Substitutions in a minibinder directed at a Pif1-like 2B domain

The target was a eukaryotic DNA helicase Pif1-like 2B domain-containing protein.

Target sequence: MPRRSRMYWSADRARDGSARDQSTLTDHPPEYLHSINIPSLPPSELALKVGAPIMLIWNLRQEGGLCNGTRLIITGLYDWNITARIIAGDYKAAEYTIPRVPLETTEGQLSFTLRRVQFPIRLCFAMTINKS

Starting binder sequence: MTKEEEFEIYLERQREYIKKNKVPMSEKTARQHVEILVSFLRQQGINTVEDTLEEMDEVYDAQAAQ

Folding the sequences together gives this model.
Amino acid sequence: MPRRSRMYWSADRARDGSARDQSTLTDHPPEYLHSINIPSLPPSELALKVGAPIMLIWNLRQEGGLCNGTRLIITGLYDWNITARIIAGDYKAAEYTIPRVPLETTEGQLSFTLRRVQFPIRLCFAMTINKS
Amino acid sequence: MTKEEEFEIYLERQREYIKKNKVPMSEKTARQHVEILVSFLRQQGINTVEDTLEEMDEVYDAQAAQ
């Protein structure tokens, strides 16, 4: 059954291209990885509610309007996925299931690559058309 | 591997998890979920099917335990 509010935790892993990196992978405790917040990644903890306004922060697919910056309203919260409806533009009212996807930091953002599996979204309650 | 073959691998894995865990997801929703996932993974170009399936299993198992 869909729920009206749910918490969604990410799965986080560190990746290091170093030849000696197997001990390095064990040196990044999960609590530390979960605490990392950077603009290009969704939070490790997402507290979501049906009716909440969200924005995609990654391109999921350009056909059908699932692009970085697309704004949606959550319509359903499930164990594996969420559903949401697009609220503006050419694809207004289209409803999609949104998967959690593996997301990686780019070179230079951290001393290692953080790979986070999470919904590629942010909550955007107070967003105006003149975003800063 | 063709895009169609990759799609079917992910879809069959998702069907198996839906059945095993009695997830209330329709076939239509499952197909859309996989289509969007595969579209994203192909855009990124850095994921293997095996690695991605393992990570999805981890996230799904953790969520189902809540």

All structures and binding outcomes below are computed predictions, with no affinity measurements behind them.

The first mutant, Ile36→Phe, gave a large predicted loss against the starting binder, which remained the parent. In binder helix 2, Ile36 had rested against target Leu60, Thr97 and Pro99. The phenylalanine kept Pro99 but otherwise lay against target Arg61, Leu66 and Tyr96. Binder Glu35 lost its salt bridge to Arg61, and binder Phe40 lost Leu60, suggesting that the ring was too bulky to fit without disturbing its neighbors.

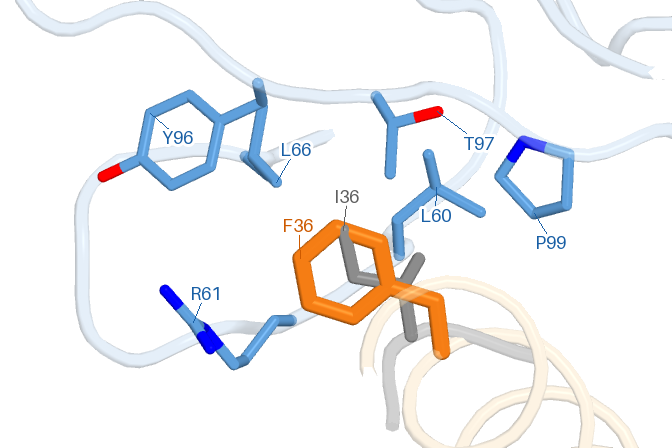
Ile36→Phe near target Leu60, Arg61, Tyr96, Thr97 and Pro99, with the old side chain gray, the new one orange and target residues blue. Throughout, dashed lines are the polar contacts of just the one model drawn; the text follows the consensus of the predictions, so the two can differ.

Ser39→Asp left predicted affinity essentially unchanged and was not kept. The helix 2 serine had only grazed target Leu60 and Arg61, whereas the aspartate formed a salt bridge with Arg61. Binder Glu35 already paired with that arginine, so another acid may have had little to add.

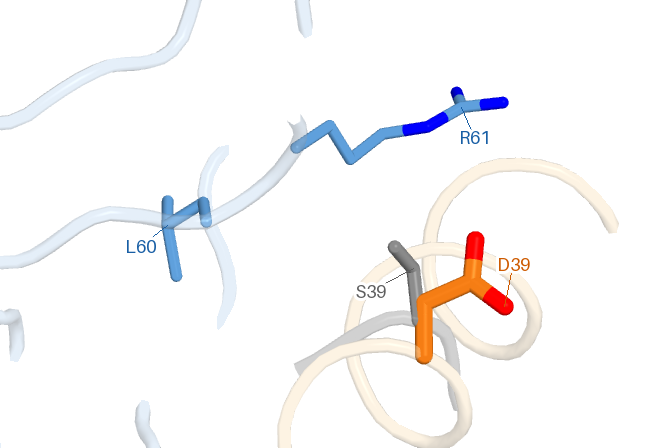
Ser39→Asp beside target Leu60 and Arg61.

Phe40→Tyr + Tyr60→Leu was predicted to be neutral and was set aside. Phe40, in helix 2, had occupied a hydrophobic patch formed by target Trp58, Leu60, Val101 and Leu103. Tyrosine kept most of this packing, exchanged Leu103 for Pro102, and hydrogen-bonded to the backbones of target Leu60 and Pro102. In helix 3, the new leucine touched target Trp80 as Tyr60 had. Both substitutions thus largely preserved the nonpolar contacts.

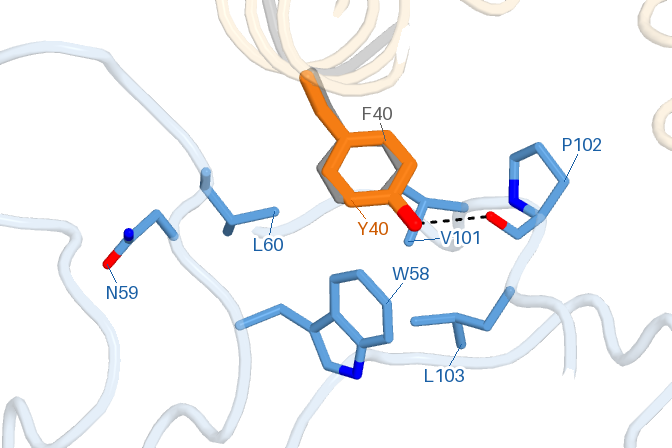
Phe40→Tyr among target Trp58, Leu60, Val101, Pro102 and Leu103.

With Gln63→Arg, predicted affinity held level, and the parent stayed. The helix 3 glutamine had touched target Tyr8 and Asp79 and hydrogen-bonded to Arg100 and the Met7 backbone. Arginine made no lasting contact, although binder Met25 reached target Asn81 and binder Val59 gained a backbone hydrogen bond to Arg100. Either these compensated or the glutamine had contributed little.

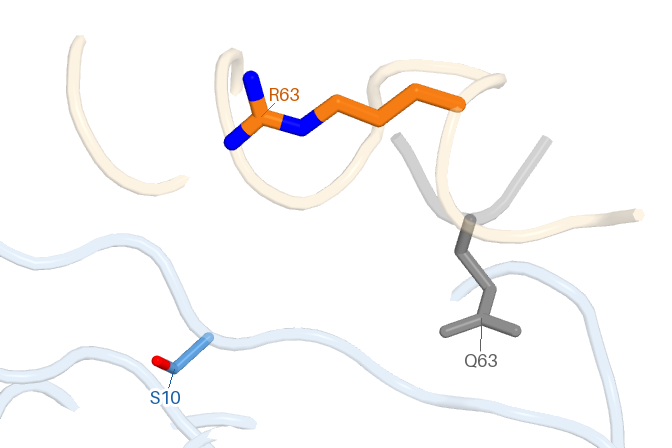
Gln63→Arg near target Ser10, with the old binder superimposed on the new pose.

Phe40→Ala + Gln66→Ala produced a predicted loss and was discarded. Of the hydrophobic patch, Ala40 reached only target Val101, and the Glu35 salt bridge to target Arg61 also disappeared. The binder's terminal Gln66 had merely brushed target Met7 and Trp9, and alanine there made no stable contact. The emptied patch seemed the likelier cause, though the substitutions were not separated.

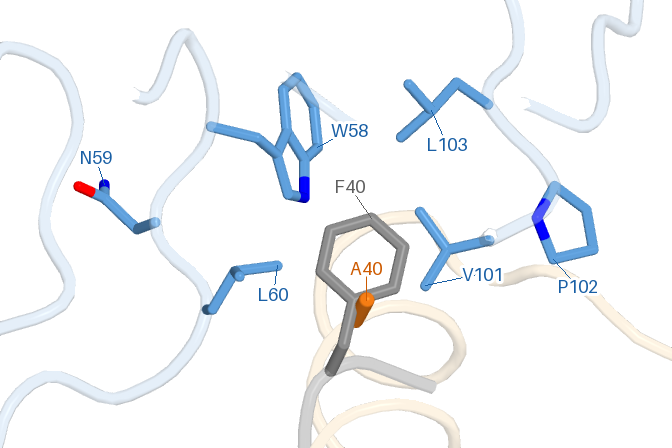
Phe40→Ala with target Trp58, Leu60, Val101 and Leu103.

Glu35→Tyr + Leu37→Ile, both in helix 2, made no appreciable difference to predicted affinity and was not retained. Tyrosine gave up the salt bridge to target Arg61, while isoleucine settled against target Pro99, which leucine had only skirted. Binder Asp51 also gained a salt bridge to target Arg15. The Arg61 pairing therefore appeared dispensable in this combination.

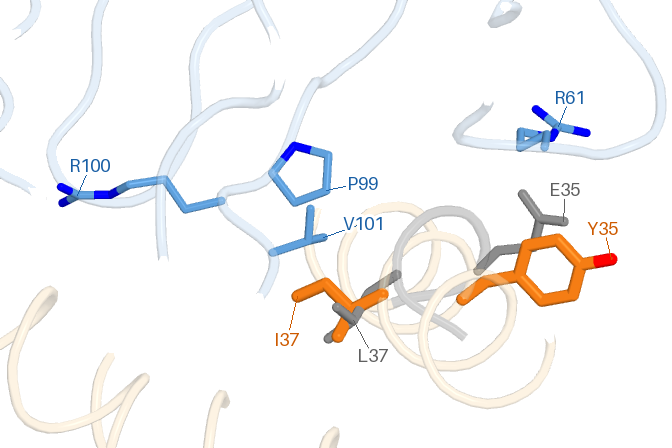
Leu37→Ile + Glu35→Tyr near target Arg61, Pro99, Arg100 and Val101.

For Val23→Ala, the prediction matched that of the parent, which stood. This residue, in the loop after helix 1, went from a marginal contact with target Trp80 to a steady one. Binder Tyr17 lost its own contact with Trp80, so one nonpolar interaction may simply have replaced another.

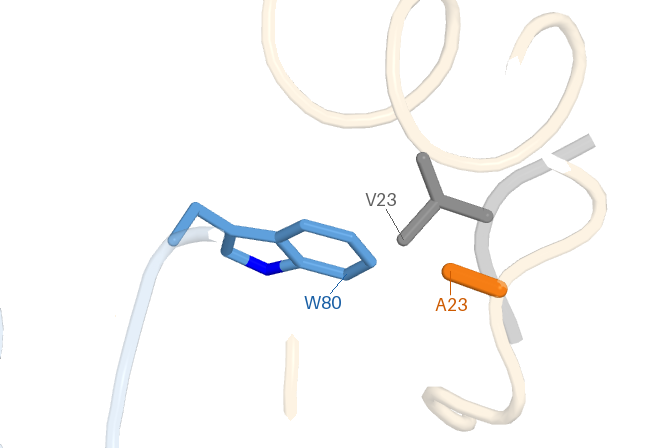
Val23→Ala beside target Trp80.

Gln66→Met brought neither a predicted gain nor a loss and was dropped. Methionine lay against target Trp9, which glutamine had scarcely reached. Methionine generally suits an aromatic surface, but a contact at the probably mobile end of the binder may have been worth little.

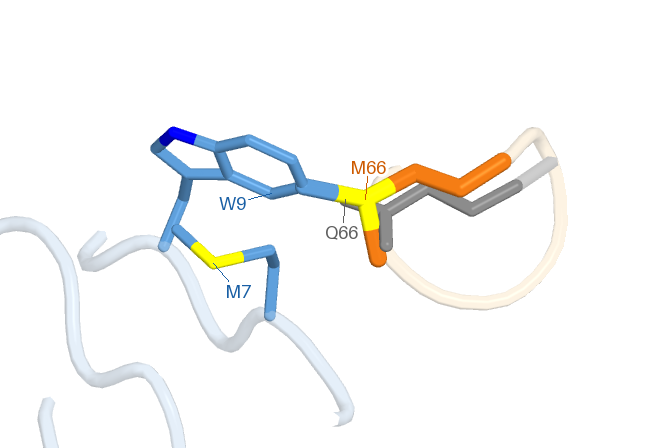
Gln66→Met near target Met7 and Trp9.

Predicted affinity fell with Phe40→Trp + Tyr60→Leu, and the parent was kept. Tryptophan retained the target partners of Phe40 and added a hydrogen bond to the Pro102 backbone, while binder Leu60 touched target Asp79 and Trp80. The same leucine had been tolerated alongside Tyr40, which pointed to the tryptophan. Its larger ring may have crowded the patch, although the contacts did not clearly account for the loss.

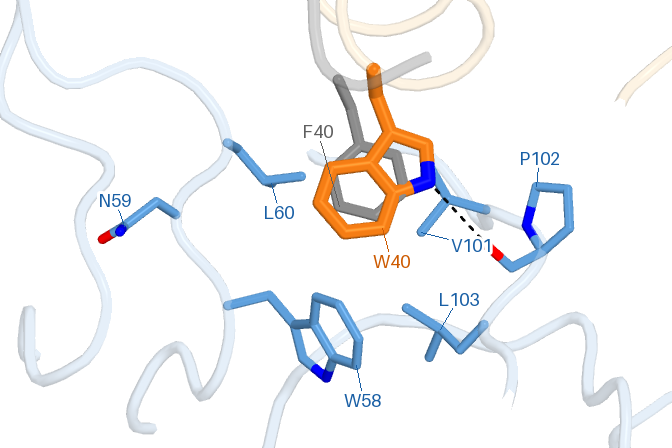
Phe40→Trp among target Trp58, Leu60, Val101, Pro102 and Leu103.

Gln32→Val + Val59→Tyr led to a large predicted loss and went no further. In helix 2, valine could not reproduce the glutamine's hydrogen bond to the backbone of target Thr97 and touched Tyr96 instead. In helix 3, Val59 had nestled among target Ala11, Arg100 and Val117, but tyrosine kept only Ala11. Nearby, binder Glu55 lost its salt bridge to target Arg13, and binder Glu58 lost Ala11. The ring may have pushed helix 3 away, but either substitution could have contributed.

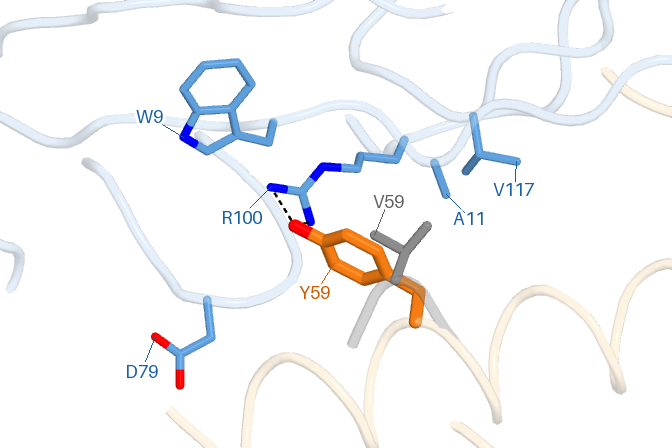
Val59→Tyr near target Trp9, Ala11, Arg100 and Val117.

Gln32→Glu had no evident effect on predicted affinity and was not adopted. Glutamate lacks the amide donor of glutamine; the backbone hydrogen bond to target Thr97 disappeared and only a faint contact remained. That bond thus seemed nonessential, which cast more suspicion on Tyr59 in the preceding mutant without excluding Val32.

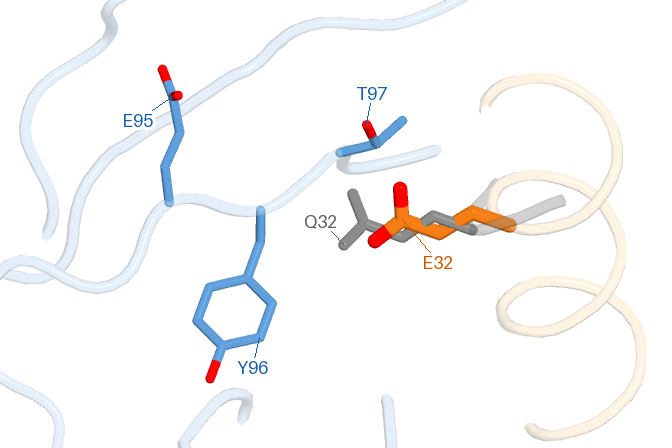
Gln32→Glu beside target Glu95, Tyr96 and Thr97.

Asn21→Tyr gave a predicted gain and became the parent. The helix 1 asparagine had made no persistent contact, whereas tyrosine reached target Trp80, already bordered by binder Tyr17 and Tyr60. Binder Met25 and Leu37 also gained contacts with target Asn81 and Val101, respectively, although Glu55 lost its salt bridge to target Arg13. The added ring plausibly helped by covering more of the tryptophan's broad nonpolar surface.

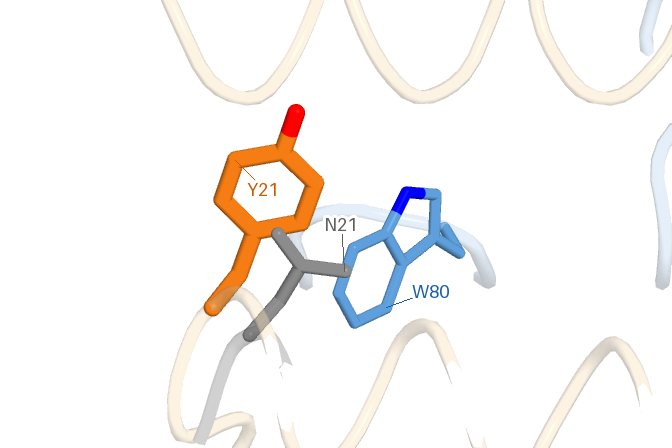
Asn21→Tyr beside target Trp80.

On the Tyr21 parent, Glu35→Trp + Gln66→Arg lowered predicted affinity and was not carried forward. Tryptophan forfeited the salt bridge to target Arg61 and found no other partner, while arginine, like glutamine, hardly met target Trp9. An earlier mutant had lost the same bridge without a predicted penalty, so the contacts left this result only partly explained.

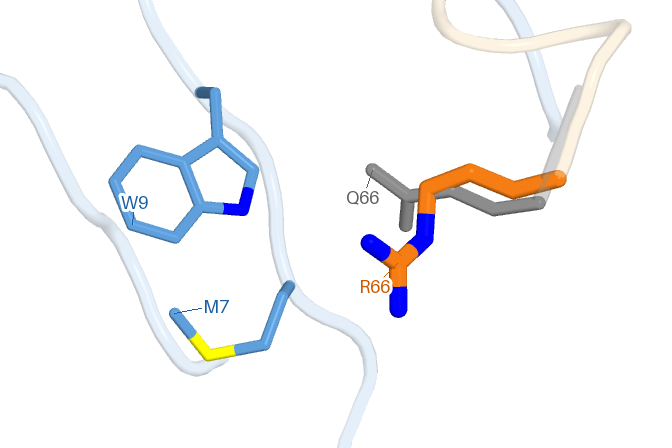
Gln66→Arg near target Met7 and Trp9.

Ile36→Phe, now made in the Tyr21 parent, caused a large predicted loss and was again discarded. The ring kept target Thr97 and Pro99 but once more left Leu60 for Arg61, Leu66 and Tyr96. Binder His33 and Leu37 lost target Asn81 and Val101, respectively, and binder Thr52 lost a hydrogen bond to target Arg115. The repeated result suggested that this site suited a compact aliphatic side chain, even though the ring touched more residues.

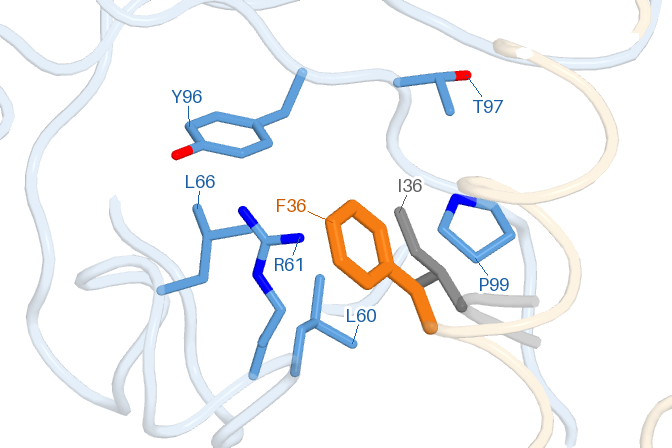
Ile36→Phe among target Leu60, Arg61, Leu66, Tyr96, Thr97 and Pro99.

His33→Arg resulted in a predicted loss, leaving the parent in place. The helix 2 histidine had lain against target Asn81 and Pro99. Arginine kept Asn81, touched Trp80 and Thr97, and hydrogen-bonded to the Trp80 backbone, but it abandoned Pro99. Binder Met25 lost target Asn81, and binder Gln63 lost its bond to the target Met7 backbone. A compact ring against the proline may have served better than a long, charged chain.

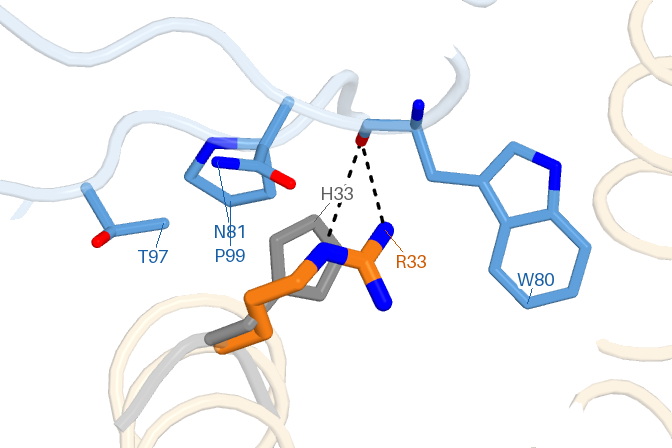
His33→Arg with target Trp80, Asn81, Thr97 and Pro99.

With Phe40→Met + Glu55→Leu, predicted affinity rose, and this mutant became the parent. Methionine kept target Trp58, Leu60 and Val101 and reached Pro120 in place of Leu103. In helix 3, Glu55 had touched target Arg13 and Val117 and formed a salt bridge with Arg115; leucine instead lay against Pro102 and Arg115. The binder shifted on the target, bringing its Thr29 against Thr97, its His33 into a hydrogen bond with Thr97, and its Leu37 against Pro102. A flexible methionine and an added nonpolar group may have allowed a closer fit, but neither was tested alone.

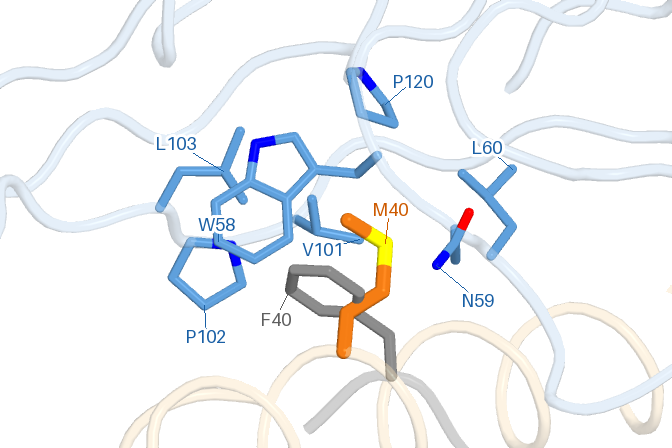
Phe40→Met among target Trp58, Leu60, Val101, Leu103 and Pro120.

Leu37→Met scarcely altered predicted affinity, and the parent was retained. Both side chains contacted target Val101 and Pro102, consistent with a helix 2 position that accepted different medium-sized hydrophobic residues.

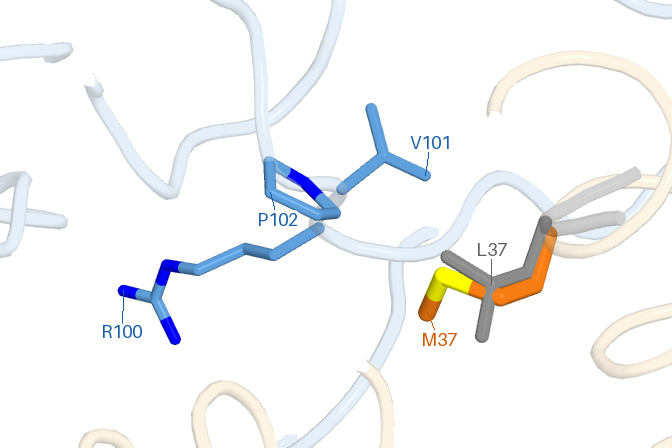
Leu37→Met near target Arg100, Val101 and Pro102.

Val59→Ile gave a predicted loss and was not kept. In the shifted pose, valine sat against target Pro102 and Val117. Isoleucine touched the same residues, but binder Leu37 lost Pro102. Even one extra carbon may have been too much here, in keeping with the earlier Tyr59 mutant.

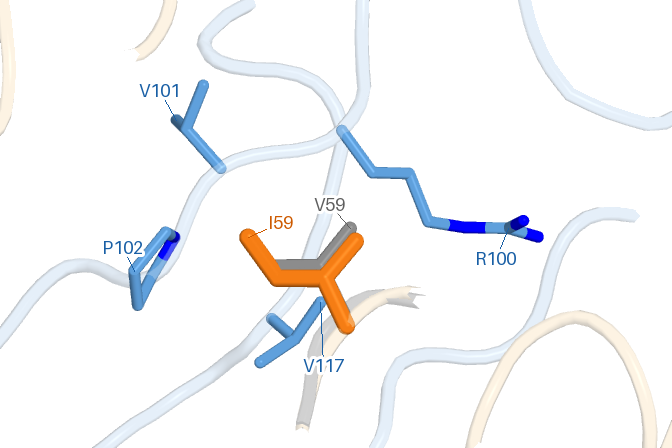
Val59→Ile near target Val101, Pro102 and Val117.

The best design overall carried Asn21→Tyr + Phe40→Met + Glu55→Leu. It showed a large predicted gain over the starting binder, and its interface was modelled with confidence.

Final binder sequence: MTKEEEFEIYLERQREYIKKYKVPMSEKTARQHVEILVSMLRQQGINTVEDTLELMDEVYDAQAAQ

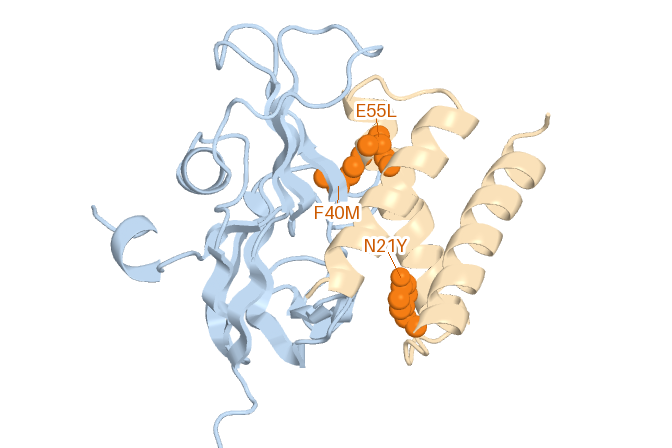
The final complex, with the target pale blue, the binder pale orange and side chains that differ from the start as orange spheres.

Overall, the predictions favored well-fitted nonpolar contacts on this target. They favored an aromatic ring at binder position 21, joining Tyr17 and Tyr60 around target Trp80. Along helix 2, they favored histidine at 33 and isoleucine at 36 against target Pro99, and leucine or methionine at 37 against Val101 and Pro102. The target's Trp58, Leu60 and Val101 patch called for a substantial hydrophobic residue at binder position 40, with methionine doing best when paired with leucine at 55. At position 59, the small valine suited target Pro102 and Val117.

In the final model, binder Glu35 paired with target Arg61, binder Glu58 paired with Arg13 and Arg115, and binder Gln43 and Gln44 hydrogen-bonded to the target backbone. An extra acid at 39 offered no predicted benefit, however, and positions 23, 32, 63 and 66 each tolerated a substitution. The predictions argued against phenylalanine at 36, arginine at 33, tryptophan at 40 and larger side chains at 59. Less certainly, since each came with another substitution, they also disfavored alanine at 40 and tryptophan at 35.